# Fitting a minibinder to a DUF3291 domain-containing protein

How can a small protein cover hydrophobic side chains while also satisfying the charges and backbone groups scattered among them? That is the problem posed by this site on a DUF3291 domain-containing protein from Nocardiopsaceae. All structures and outcomes described here are model predictions, and none comes from an experiment.

Target sequence: MQSLDQRQRVPAARSSSHHPRRARDHGPALRGGSPVLVEARTVRGDRRFLGAFAAALRERARSGPGHLGEVHFSDEGDHIHMVALWRSPVDLRSFVEEAHPDVLALRARSGAFPEVERVLWWSTAGAPVSREEAGERARRLREHGPGPRAFTLASPVPAPA

Starting minibinder, 90 residues: SIELLKSINLQDIANIRVPKDLKEMFTEEIDKAIYKIFIQLKKKAKEAVKLDSEEEKEKAKEKIVKKIAKEAEKKGVDTKQFLRYVMQFQ

The predicted pose of the binder on its target:
Amino acid sequence: MQSLDQRQRVPAARSSSHHPRRARDHGPALRGGSPVLVEARTVRGDRRFLGAFAAALRERARSGPGHLGEVHFSDEGDHIHMVALWRSPVDLRSFVEEAHPDVLALRARSGAFPEVERVLWWSTAGAPVSREEAGERARRLREHGPGPRAFTLASPVPAPA
Amino acid sequence: SIELLKSINLQDIANIRVPKDLKEMFTEEIDKAIYKIFIQLKKKAKEAVKLDSEEEKEKAKEKIVKKIAKEAEKKGVDTKQFLRYVMQFQ
């Protein structure tokens, strides 16, 4: 028996990615099949200052540990929609904690805390994420509370195997 | 205002990790009051989620919500602002 033959077509990767010439596997943090944490966030606040707040959050996230990329961003003036990819809930939690001074600054300038709705779910590397899906996940969280399909930082769900 | 507080999930509140030095970040007296009420809520939630049944947890939640609403009124804290603050951590 030739064990080497089994490895040649292997790793499902044919799909087997034995040849570096296929650059796809080296470019993205989103290798096929790897779990990726999706964060959808809607923030409402004072339109005079919300844009600057969003910019500060995006800049901080860009260099943040475990941040894998921004999928969507929309500034509607008095509310923003953000969808980002993270390696883990731990990394996202650290980002949220480190961004707390930005929240306090917005509070001080506008006289009000921003209203934040956040929903988390696991997806796979390379899978598309739409604003429509983000809306559906947020609705599920609101109606059913945290669970495998939509959760929060306070009630995190382990990454799927 | 009480209706807004009924939307909280006690397990989520109990699980919130409070950043170190959070207390020292507040400069306005009203925001310090929000912090104190939040810590009180978290403490009560941690005790309530240990109860044996969902019925007991719901009764505890009703009492907690009334107490927190009363403390917010006493300290002049807007319930909507309080919830917006708490939700930052979820």

Each trial makes one or more mutations in the parent sequence, meaning the best design so far, and is ranked against it. Mutated residues always belong to the binder.

## Q81F

Gln81, in binder helix 6, rests against target Ala112 and hydrogen-bonds to the backbone of target Phe113. What does Q81F do?

It is predicted to weaken binding greatly, so the parent sequence stays. Phe81 touches target Arg107, Ala112 and Phe113, but its ring cannot make the hydrogen bond. The added surface probably fails to compensate for that loss.

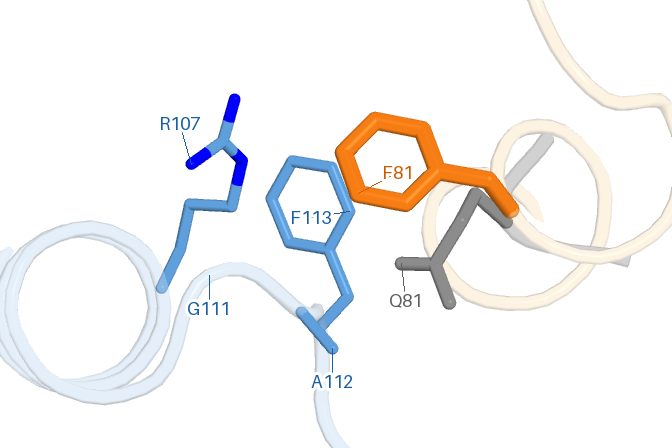
Q81F beside target Arg107, Ala112 and Phe113, with the old side chain gray, the new one orange and target residues blue. Only one of the repeated predictions is pictured each time, with dashes for its possible hydrogen bonds; the text goes by what most predictions agree on, which may be fewer bonds.

## D12L, R84E and F89D

Binder Asp12 touches target Ala154 and hydrogen-bonds to Ser155. Binder Arg84 lies along target Phe113, Pro114 and Glu115, bonding to the Phe113 backbone, while binder Phe89 meets target His100. How do D12L, R84E and F89D fare together?

The set is predicted to weaken binding severely and is dropped. The binder cannot be placed reliably, leaving no new contacts to interpret. Repulsion between Glu84 and target Glu115 is one possible cause, and losing the ring at position 89 is another.

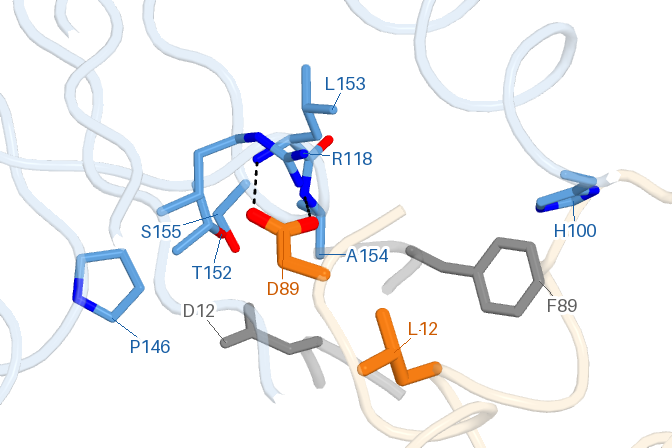
F89D and D12L, with target His100, Ala154 and Ser155.

## R84N, Y85L and F89A

In binder helix 6, Arg84 follows the target from Phe113 to Glu115, Tyr85 touches target His100 and Phe113, and Phe89 also meets His100. What if R84N, Y85L and F89A shrink all three?

This is predicted to weaken binding sharply, and nothing is kept. Leu85 still meets target Phe113, but Asn84 only grazes target Pro114, and Ala89 hardly reaches target Leu153. The helix likely gives up too much contact surface at once.

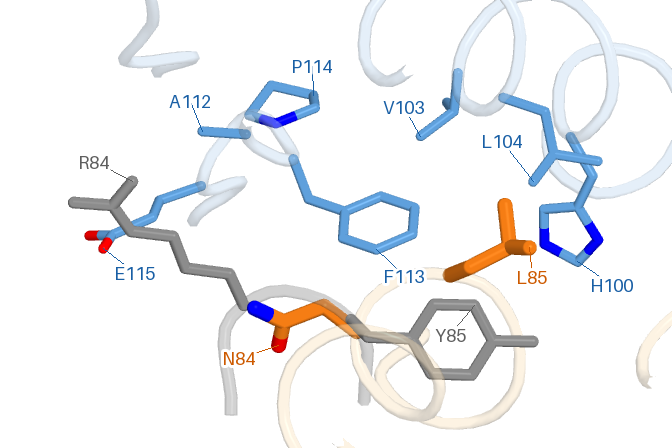
R84N and Y85L near target His100, Phe113 and Pro114.

## R84N, M87A and Q88L

Binder Arg84 bonds to the target Phe113 backbone, and Met87 brushes target Val116. Binder Gln88 sits against target Val103 and Val116 and hydrogen-bonds to the Pro114 backbone. What comes of R84N, M87A and Q88L?

The combination is predicted to strengthen binding and becomes the parent sequence. Asn84 keeps the bond to Phe113, while Ala87 remains peripheral. Leu88 contacts both valines, and its backbone hydrogen-bonds to target Arg118. Leucine plausibly suits these nonpolar neighbors better than glutamine, though the trial isolates no single mutation.

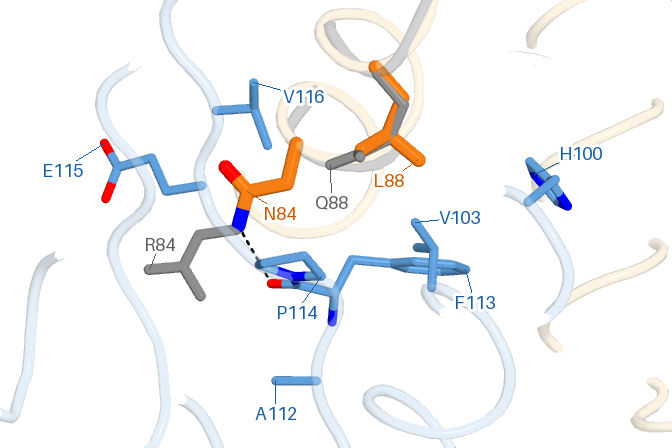
Q88L and R84N among target Val103, Phe113, Pro114 and Val116.

## D31E, N84Y and Y85L

Asp31, in binder helix 4, forms a salt bridge with target Arg107 and touches Phe113. Binder Asn84 bonds to the Phe113 backbone, and Tyr85 meets target His100 and Phe113. How do D31E, N84Y and Y85L compare?

They are predicted to weaken binding and are left behind. Glu31 retains the salt bridge, Tyr84 hydrogen-bonds to target Glu115 instead, and Leu85 touches only Phe113. Binder Glu28 gains a salt bridge to Arg107, while Leu88 loses its bond to target Arg118. Losing the backbone bonds or the ring at position 85 may outweigh the gains.

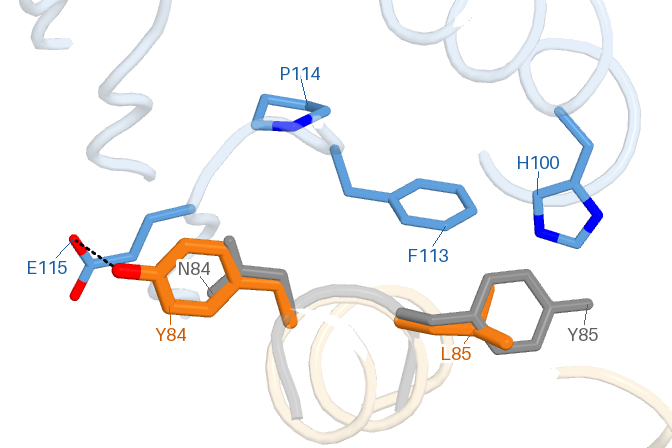
N84Y and Y85L beside target His100, Phe113 and Glu115.

## D31V, L88R and Q90V

Binder Asp31 pairs with target Arg107, Leu88 lies against target Val103 and Val116, and the terminal Gln90 bonds backbone to backbone with target Leu153. What follows from D31V, L88R and Q90V?

Binding is predicted to weaken greatly, so the parent sequence stands. Val31 has no stable partner, Arg88 reaches the target Val96 backbone, and Val90 meets target Thr152 and Arg118. The binder shifts, and its Asn15, Pro19 and Leu22 lose contacts. The missing salt bridge and a charge beside Val103 could both contribute.

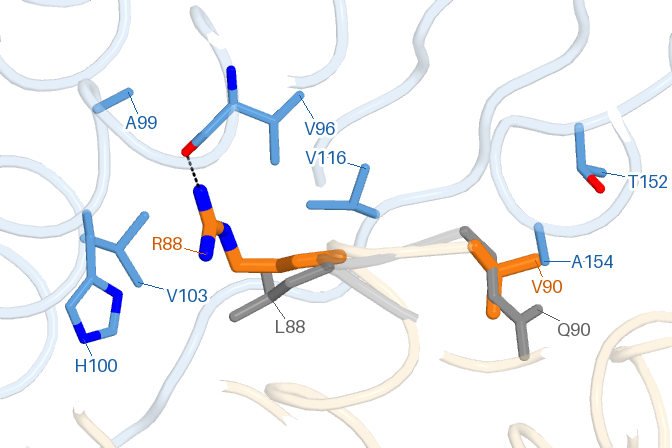
L88R and Q90V, with target Val96, Val103 and Thr152.

## I16Y, Y85W and A87W

Binder Ile16 skims target Ala154, Tyr85 contacts target His100 and Phe113, and Ala87 just reaches target Val116 and Arg118. What do the larger side chains of I16Y, Y85W and A87W bring?

They are predicted to weaken binding substantially and are not retained. Tyr16 and Trp87 remain marginal, while Trp85 touches only Phe113. Tryptophan may be too bulky at position 85, but the contacts do not explain so large a change.

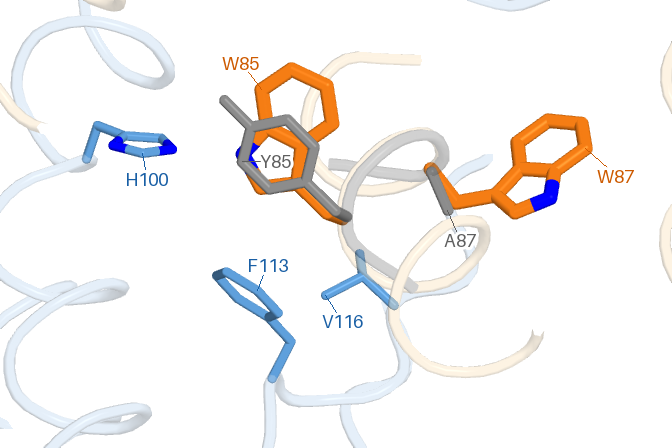
Y85W and A87W near target His100, Phe113 and Val116.

## Y85F

Binder Tyr85 lies against target His100 and Phe113. What happens when Y85F removes just its hydroxyl group?

This mutation is predicted to strengthen binding, and it joins the parent sequence. Phe85 keeps the Phe113 contact but leaves His100. Elsewhere, binder Asp12 gains a hydrogen bond to target Thr152, and Gln81 settles against Phe113, while binder Asn15, Leu22 and Leu88 give up contacts. A plain ring may be cheaper to bury here, since a hydroxyl must shed its bound water.

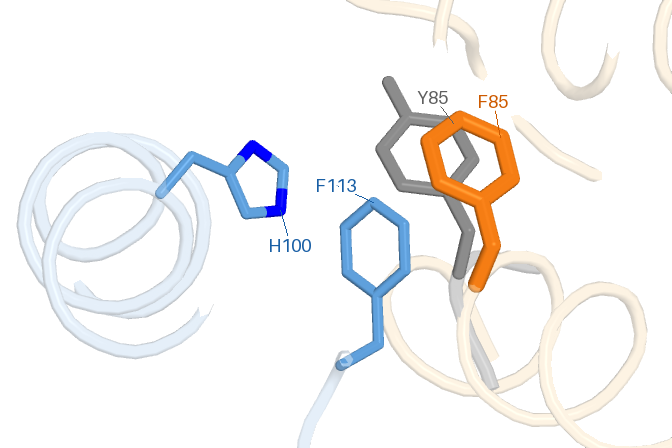
Y85F beside target His100 and Phe113.

## Q40L

Gln40, in binder helix 4, makes no lasting contact with the target. Does Q40L matter?

Predicted binding is essentially unchanged, and the parent sequence keeps glutamine. Leu40 also finds no partner, which probably explains the indifference.

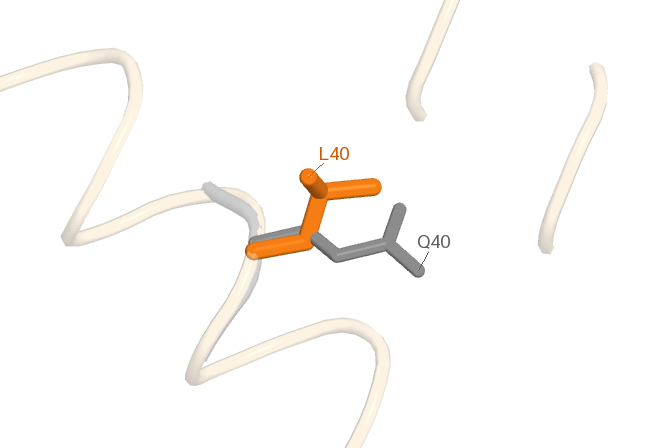
Q40L, with no target residue close enough to be drawn.

## Q11T, I34W and Q81M

Binder Gln11 grazes target Ser155, and Ile34 grazes target Phe113. Binder Gln81 contacts target Ala112 and Phe113, bonding to the latter's backbone. Where do Q11T, I34W and Q81M lead?

Together they are predicted to weaken binding greatly and are discarded. Thr11 stays peripheral, and Trp34 adds contact with target Arg107 and Phe113. Met81 keeps its neighbors, but both it and binder Asn84 now lack their bonds to the Phe113 backbone. As with Q81F, extra surface seems a poor exchange for hydrogen bonding here.

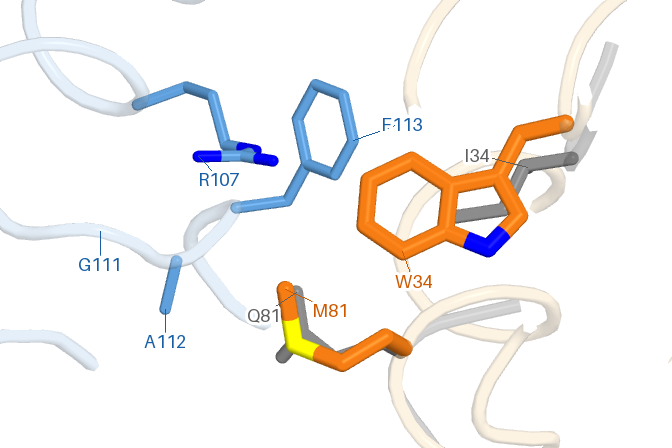
Q81M and I34W around target Arg107, Ala112 and Phe113.

## L88K

Binder Leu88 now rests against target Val103 and Phe113. How does the interface respond to L88K?

Lysine is predicted to weaken binding sharply, so leucine stays. Lys88 touches target His100 and Val103 and hydrogen-bonds to the Val96 backbone, while its own backbone bonds to target Arg118. These bonds probably cannot repay the cost of drawing a charge out of water into largely nonpolar surroundings.

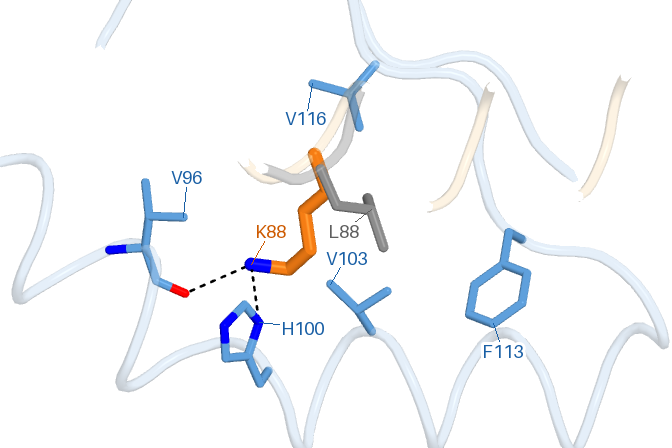
L88K among target Val96, His100, Val103 and Phe113.

## D12E, L22F and F26L

Asp12, in binder helix 2, touches target Pro146 and hydrogen-bonds to Thr152 and Ser155. Leu22, in binder helix 3, has no stable contact, and the loop residue Phe26 meets target Leu104. What is the effect of D12E, L22F and F26L?

The trio is predicted to strengthen binding and is carried forward. Glu12 and Leu26 keep their predecessors' partners, while Phe22 reaches target His100. That is the visible gain, but a subtler change in fit at position 12 or 26 could matter as much.

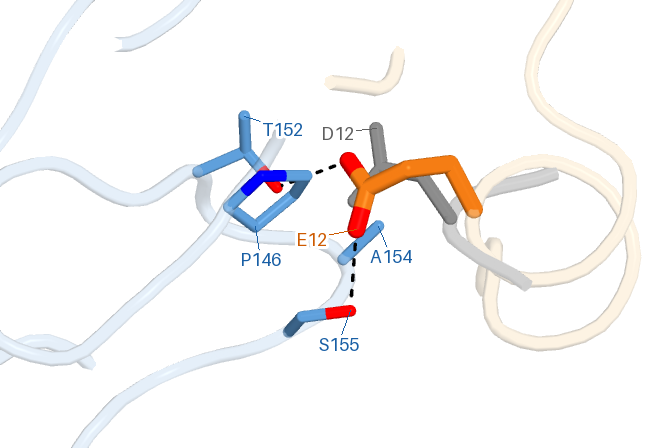
D12E beside target Pro146, Thr152 and Ser155.

## L26F, K80Y and F89W

Binder Leu26 touches target Leu104, Lys80 forms a salt bridge with target Glu115, and Phe89 meets target His100. How do L26F, K80Y and F89W turn out?

They are predicted to weaken binding, leaving the parent sequence in place. Phe26 still touches Leu104, Tyr80 trades the salt bridge for a hydrogen bond, and Trp89 moves to target Val96. Binder Pro19 also leaves His100. The lost charge pair and thinner cover over His100 are plausible causes, though position 26 may contribute.

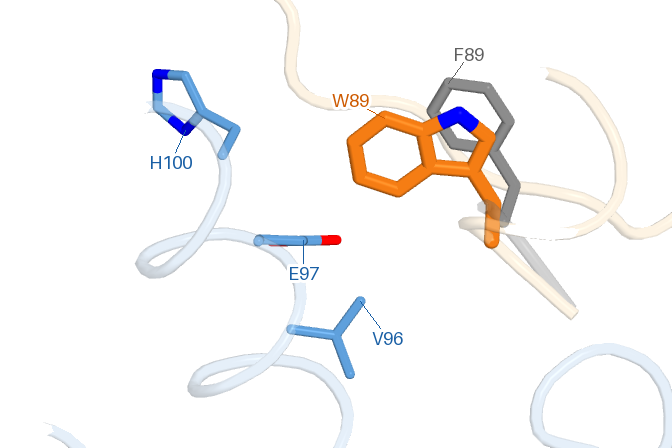
F89W near target Val96, Glu97 and His100.

## Q90I

Binder Gln90 hydrogen-bonds through its backbone to that of target Leu153. What does Q90I change?

It leaves predicted binding about level and is not adopted. Ile90 preserves the bond and adds contact with target Thr152. An interaction made by the backbone probably depends little on which of these side chains is attached.

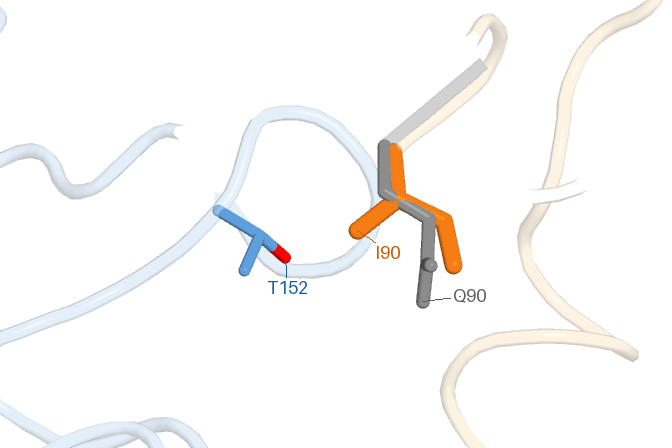
Q90I beside target Thr152.

## E12D, R17H and E28S

Binder Glu12 bonds to target Thr152 and Ser155, and Glu28 skims target Arg107. In a binder loop, Arg17 pairs with target Glu97 but also lies near the positive target Arg93. What results from E12D, R17H and E28S?

Binding is predicted to stay much the same, and the parent sequence is retained. Asp12 keeps the same partners, Ser28 remains marginal, and His17 hydrogen-bonds to Glu97. Relief from repulsion by Arg93 may offset the lost salt bridge.

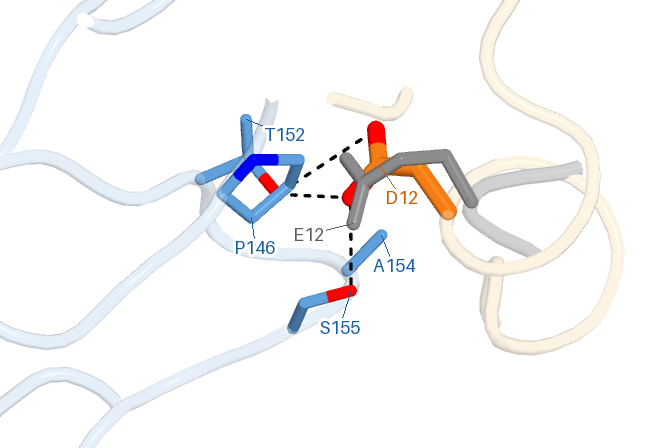
E12D with target Pro146, Thr152 and Ser155.

## N9L, P19R and F89S

Binder Asn9 brushes target Pro146, Pro19 lies against target Glu97 and His100, and Phe89 also contacts His100. How do N9L, P19R and F89S fare?

The set is predicted to weaken binding severely and is rejected. No dependable bound arrangement emerges, so the cause is uncertain. Replacing proline may loosen its loop, and serine removes the ring at position 89.

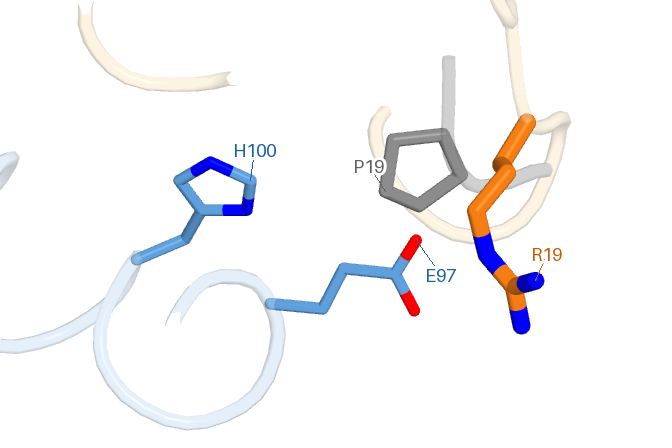
P19R near target Glu97 and His100.

## F22L, E29P and Q40I

Binder Phe22 touches target His100, whereas Glu29 and Gln40 in binder helix 4 have no regular target partners. What do F22L, E29P and Q40I do?

They make little difference to predicted binding, so the parent sequence holds. None of the new residues contacts the target consistently, but binder Asn15 gains a bond to the target Ala154 backbone, and Leu88 reaches target Val116. The Phe22 contact may be dispensable, or these gains may replace it.

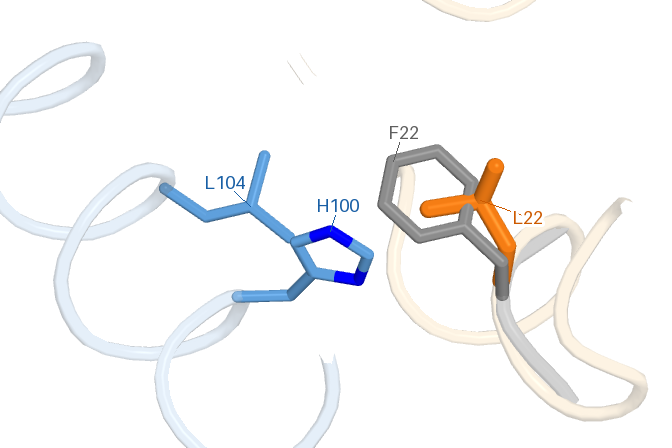
F22L beside target His100 and Leu104.

## What does this target want from a binder?

The best design overall comes from the D12E, L22F and F26L trial and also carries R84N, Y85F, M87A and Q88L. It is predicted to bind far more strongly than the start, with a confidently modelled interface.

Its sequence: SIELLKSINLQEIANIRVPKDFKEMLTEEIDKAIYKIFIQLKKKAKEAVKLDSEEEKEKAKEKIVKKIAKEAEKKGVDTKQFLNFVALFQ

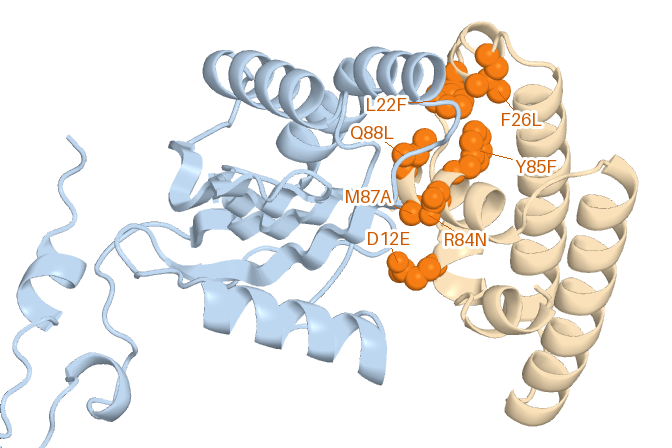
The whole complex, with the target pale blue, the binder pale orange and side chains that differ from the start as orange spheres.

The predictions favor an interface centered on binder helix 6. Single mutations give the clearest guidance: glutamine at 81 to bond with the target Phe113 backbone, phenylalanine at 85 against that same residue, and leucine at 88 beside target Val103. Grouped mutations suggest, less firmly, a backbone hydrogen-bond partner such as asparagine at 84 and phenylalanine at 89 against target His100.

Around this core, the favored design pairs binder Asp31 with target Arg107 and binder Lys80 with target Glu115. Either acidic residue at 12 reaches target Thr152 and Ser155, while nonpolar residues at 25 and 26 cover target Leu104. Binder positions 40 and 90 appear more forgiving.

The predictions disfavor a positive charge at 88 and a nonpolar replacement at 81. Small residues at 89 and added tryptophans also fare poorly, though they appear only alongside other mutations. Overall, the models favor matching each side chain to its local chemistry over simply adding contact.